Researcher: The target is an HTH cro/C1-type domain-containing protein from Planctomycetota.

Target sequence: MTIERNLGEQPLARLLIQLELSPAQLVRASTEQLNHKMVSRATKGRRLTPSVQGKVLRALNAASGREFQLGQLFTYGPPPRAIGE

Starting nanobody, numbered sequentially along the chain: EVQLVESGGGLVQPGGSLRLSCAASGVDLRAGYVGWFRQAPGKGREFVATHRELNGRVRTNYADSVKGRFTISRDNAGNSVYLQMNSLRAEDTAVYYCLFEISSPYNPYDINIYWGQGTQVTVSS

The two are predicted to dock like this:
């Protein structure tokens, strides 16, 4: 029996480092009750529900002024939209 | 090698204005997002303004704290981005960093983010 487990460190972790943003800044940017545990889990490869993935995405976009897509944050999210929107 | 060089910072009185410039080399700024972040002493870097032009459409975003006072713009001929800062306040005091972000043409998940070295803005009477 094979059990799929931890998905490994997610691209979100690299983005936070590259943007020099802290998990606290995502929490402060969120209007949807995002907390430090959710951000920590989001970076460490625990599979999140689509709802929690969306909360993290919206917080990152608010904190960074960018329009990232789920696939740029999580290995298990949908692929990014092609250039041209 | 991608390089971003900021200039235009300085000391200014409250209510004054400054114009920051960011000159890019090794990359065409039209290829991705450009923007400005700032870092006040003892704080993390915070978003100020971003600019993207894609297929003739321009999108800009501003932090609420600067909206109406700051304007980001781009000069394609000079491969440069600017931040016009008006009605400056003491809380705008920070090191301002230019940012460029581009996805790989081979893998859109492969995002590269480049920072300049920063320019100091000090708003003090």

Modeller: All structures and changes in binding here are computed predictions, and none is confirmed by measurement.

Researcher: What does L54I do in the binder's CDR2?

Modeller: It is predicted to leave binding about the same. L54 rests against I83 in the target's C-terminal tail, while isoleucine finds no lasting partner. Binder E101 gains packing against target R66. The starting design remains the template, the best so far, on which edits are made.

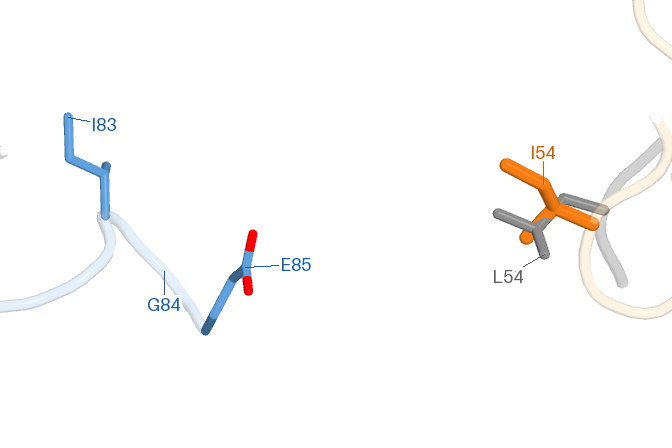
L54I near target I83, G84 and E85, with the old side chain gray, the new one orange and target residues blue. In every panel, a dashed line is a polar contact in that particular model; the description keeps to bonds found in a majority of the models.

Researcher: And L54I together with E101D and P105L in CDR3?

Modeller: This design is predicted to improve binding greatly and becomes the template. I54 touches target I83. D101 keeps the salt bridge to target R66 and packs against it instead of F68. Where proline had no stable contact, L105 lies against target Q72, P80 and A82.

Nearby, binder P108 picks up target P11 and Q72, and Y109 hydrogen-bonds to the target's E9 backbone, although some contacts with target R14 and G71 go. The added nonpolar contact may help, but no single edit can take the credit.

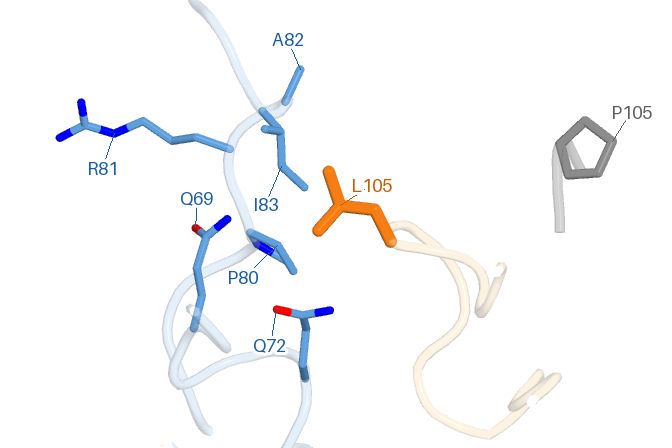
P105L near target Q72, P80 and A82, with the old binder laid onto the new pose.

Researcher: What about Y33L in CDR1?

Modeller: It is predicted to impair binding, so Y33 stays. Both side chains lie against target R66, but leucine cannot make tyrosine's hydrogen bond to target E67. Losing that bond, or the flat ring beside the arginine, may be the cost.

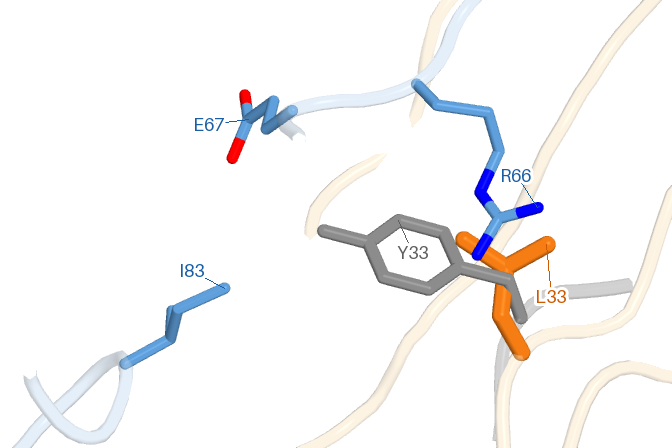
Y33L beside target R66, E67 and I83.

Researcher: How does N112K in CDR3 fare?

Modeller: The edit is predicted to improve binding, and K112 joins the template. Asparagine only grazes target Q18 and lysine has no persistent partner, so the contacts don't explain the gain.

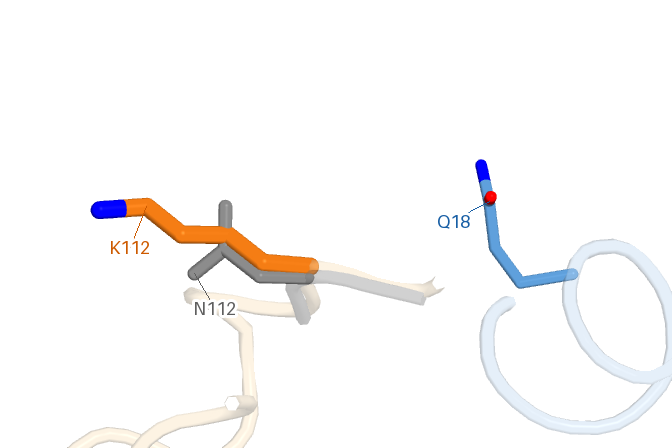
N112K near target Q18.

Researcher: Suppose Y33L is combined with R59F in CDR2 and Y109D in CDR3.

Modeller: Together they are predicted to impair binding severely, and the template stands. No reliable pose emerges, so only the old contacts are known. Y33 lies against target R66, R59 forms a salt bridge with target E67, and Y109 spreads over target Q10, P11, R14 and T75. Phenylalanine lacks the charge and aspartate the broad ring, but their effects can't be separated.

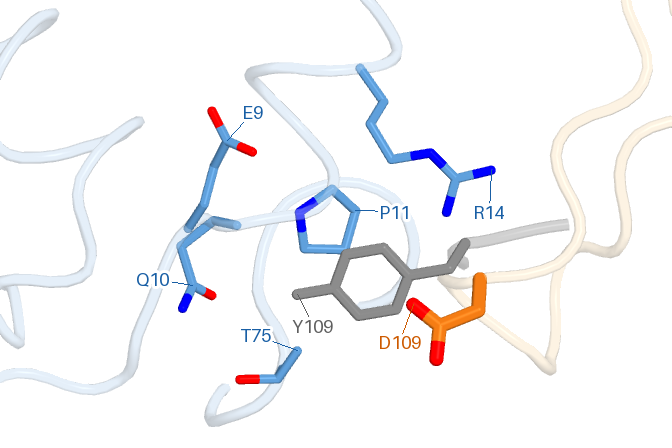
Y109D with target E9, Q10, P11, R14 and T75.

Researcher: What happens with D101E, restoring the original residue?

Modeller: That is predicted to impair binding sharply, so D101 is kept. Glutamate still pairs with target R66 and also touches F68, but the pose shifts. Binder I111 gains target F68 and Q72, while L105 loses Q72 and P80, and P108 loses P11. The shorter acid seems to hold R66 at a distance that suits the rest of CDR3.

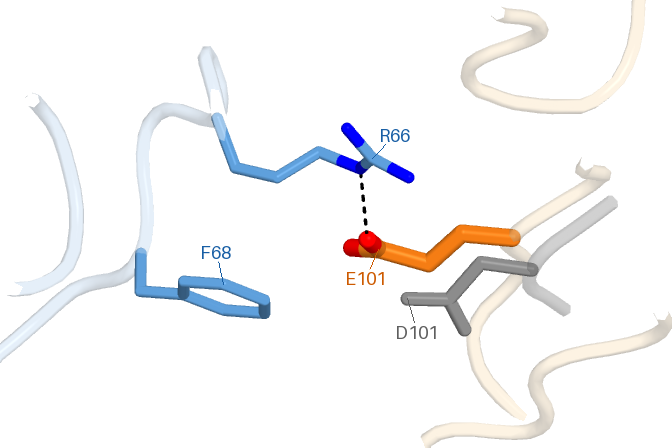
D101E with target R66 and F68.

Researcher: And I54Q?

Modeller: Glutamine there is predicted to impair binding, and isoleucine remains. Both touch target I83, but a polar amide is probably a poorer neighbour for that hydrocarbon side chain than isoleucine or leucine.

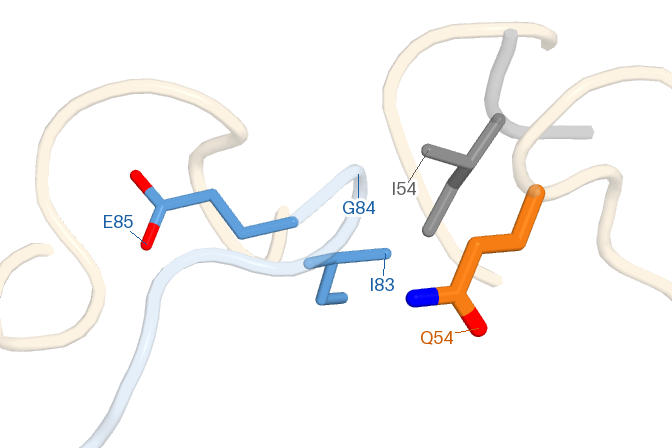
I54Q beside target I83, G84 and E85.

Researcher: What comes of Y33W, T50S in CDR2 and P108N in CDR3?

Modeller: The combination is predicted to impair binding heavily and is dropped. It yields no dependable pose. In the template, Y33 meets target R66, T50 packs and hydrogen-bonds at target G65, and P108 sits against target P11 and Q72. A larger ring, a missing methyl group or a loop freed from proline's rigidity could each contribute.

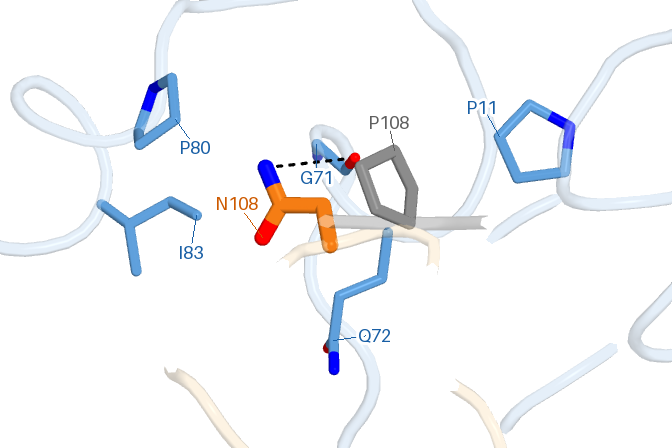
P108N among target P11, G71, Q72, P80 and I83.

Researcher: What does L105G do?

Modeller: The edit is predicted to impair binding, so the template keeps leucine. Glycine trades packing on target Q72 and P80 for a hydrogen bond between its backbone and that of target I83. Binder P108 leaves target P11 for P80, and Y109 loses its bond to target E9. New polar contacts, including a salt bridge from binder R52 to target E67, apparently don't replace what leucine supports.

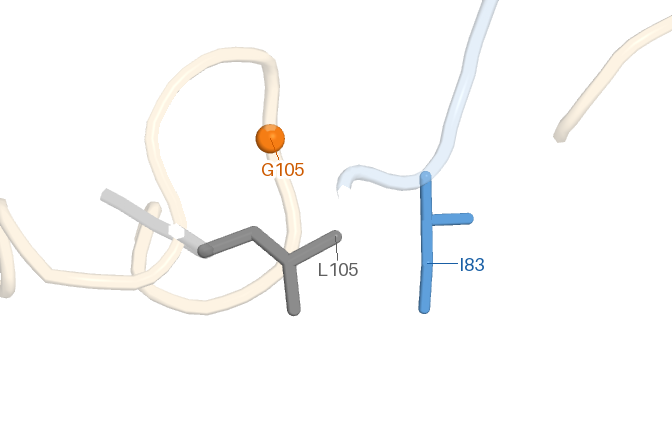
L105G near target I83, with the old binder laid onto the new pose.

Researcher: How about I54L, L105S and P108R together?

Modeller: They are predicted to impair binding substantially, and none is kept. L54 touches target I83 and G84, while S105 meets A82 instead of Q72 and P80. R108 gives up proline's packing on target P11 and Q72 and hydrogen-bonds to the backbone at G71, F74, T75 and G77. Binder Y109 also loses target E9 and Q10. This again suggests that extra hydrogen bonds don't make up for lost CDR3 packing, though no edit is isolated.

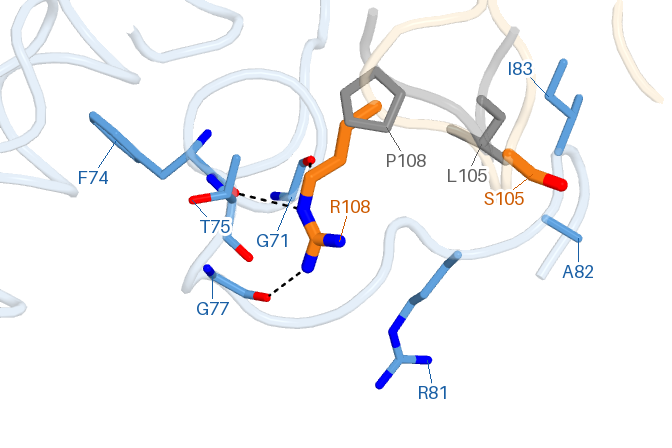
P108R and L105S near target G71, F74, T75, G77 and A82.

Researcher: What about Y33I and D101I, with S104R in CDR3?

Modeller: This set is predicted to impair binding severely, leaving the template as it is. No pose can be trusted. The edits remove both the ring and the negative charge beside target R66, and put arginine where serine only brushes target Q72. Leaving R66 without its acid partner is a plausible cause, though not a separable one.

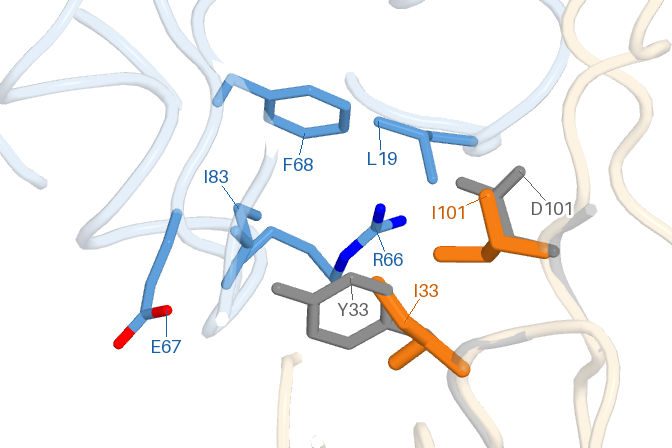
Y33I and D101I near target R66, E67 and F68, with the variant laid onto the earlier design's pose.

Researcher: And N55V in CDR2?

Modeller: Predicted binding is essentially unchanged, and N55 stays. Asparagine hydrogen-bonds to the backbone of target G84, whereas valine has no regular contact. That bond, at the very end of the target chain, appears dispensable.

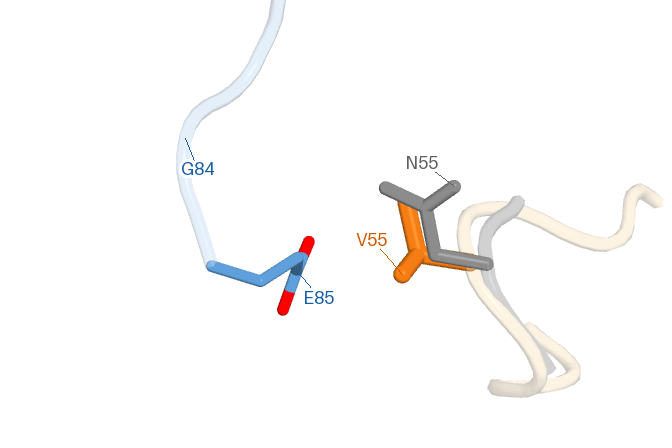
N55V near target G84 and E85.

Researcher: What does G35Q do in CDR1?

Modeller: It is predicted to improve binding, making this design the template. Glycine offers no steady contact, but glutamine hydrogen-bonds to the target's S64 backbone and to R66, which it also packs against. Binder Y109 gains a backbone hydrogen bond with target R14, while F37 and T50 lose packing on target S64 and G65. The amide can both donate and accept hydrogen bonds, which probably suits a backbone with an arginine beside it.

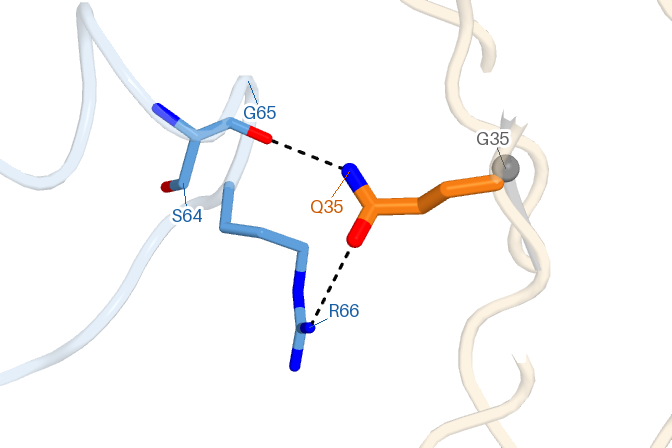
G35Q with target S64, G65 and R66.

Researcher: How does D101S fare?

Modeller: This edit alone is predicted to impair binding greatly, so aspartate is retained. The model finds no convincing pose. Serine is short but neutral and cannot form the salt bridge to target R66. Taken with the glutamate design, this suggests that both charge and length matter.

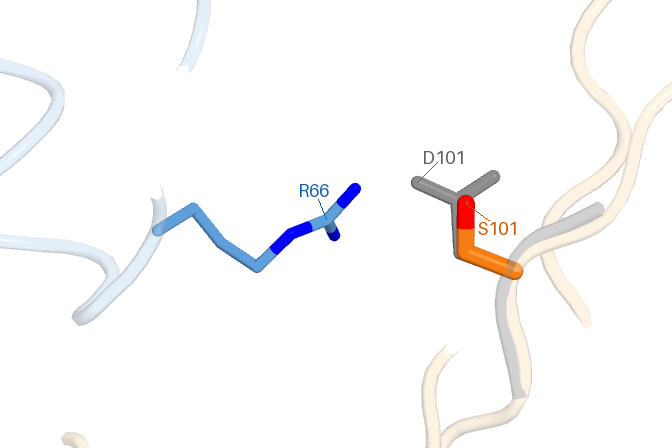
D101S near target R66, with the variant laid onto the earlier design's pose.

Researcher: What about L99Q, P108V and Y109S, all in CDR3?

Modeller: They are predicted to impair binding strongly and are not carried forward. Here too the pose is unresolved. In the template, L99 scarcely reaches target L19, while P108 and Y109 together cover target P11 and extend to Q72 and T75. Losing both rings could undo that patch, but L99Q may also contribute.

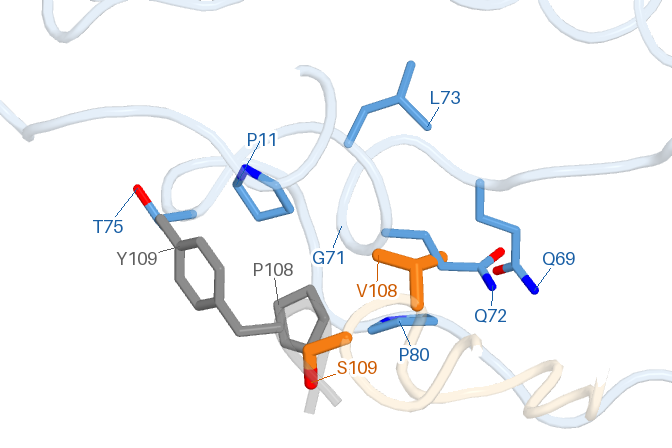
Y109S and P108V near target P11, Q72 and T75, with the variant laid onto the earlier design's pose.

Researcher: And L99P?

Modeller: Proline is predicted to impair binding markedly, so L99 stays. Leucine makes only glancing contact with target L19 and proline has no steady partner, yet the pose moves. Binder I111 gains target F68, but N61 loses its bond to the G65 backbone and L105 comes off Q72 and P80. Proline restricts the backbone and lacks an amide hydrogen, so it may distort the base of CDR3.

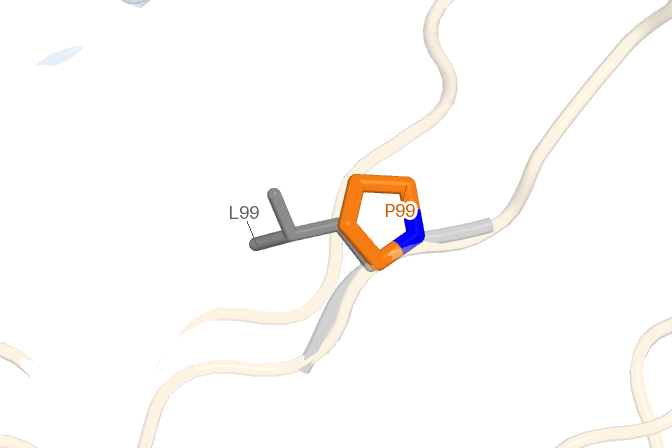
L99P, with the old binder laid onto the new pose and no target residue close enough to draw.

Researcher: Which design comes out best overall?

Modeller: The one carrying G35Q, L54I, E101D, P105L and N112K. It is predicted to improve binding greatly over the start, and its modelled interface is confident.

Final sequence: EVQLVESGGGLVQPGGSLRLSCAASGVDLRAGYVQWFRQAPGKGREFVATHREINGRVRTNYADSVKGRFTISRDNAGNSVYLQMNSLRAEDTAVYYCLFDISSLYNPYDIKIYWGQGTQVTVSS

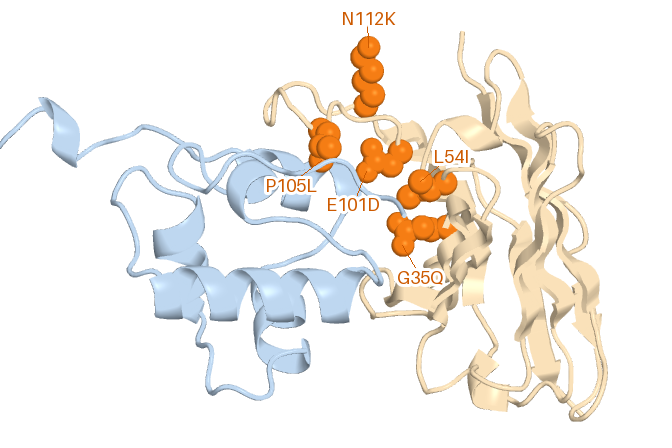
The final complex, with the target pale blue, the binder pale orange and side chains that differ from the start as orange spheres.

Researcher: So what does this target want from a binder?

Modeller: The predictions favor surrounding target R66 with a short acid at binder position 101, glutamine at 35 and tyrosine at 33. They also favor leucine at 105 against target Q72, P80 and A82, and a branched hydrophobic residue at 54 beside target I83. Lysine is preferred to asparagine at 112, for no evident reason.

Binder P108 and Y109 cover the target's P11 region, and R59 pairs with target E67, though these are edited only in combinations. Binder I111, I113 and W115 line the target helix from R14 to L19, and R45 pairs with target E20, but none of those binder positions is varied.

The predictions argue against lengthening or neutralizing D101, putting leucine at 33, glutamine at 54 or proline at 99, and trading CDR3 packing for extra hydrogen bonds.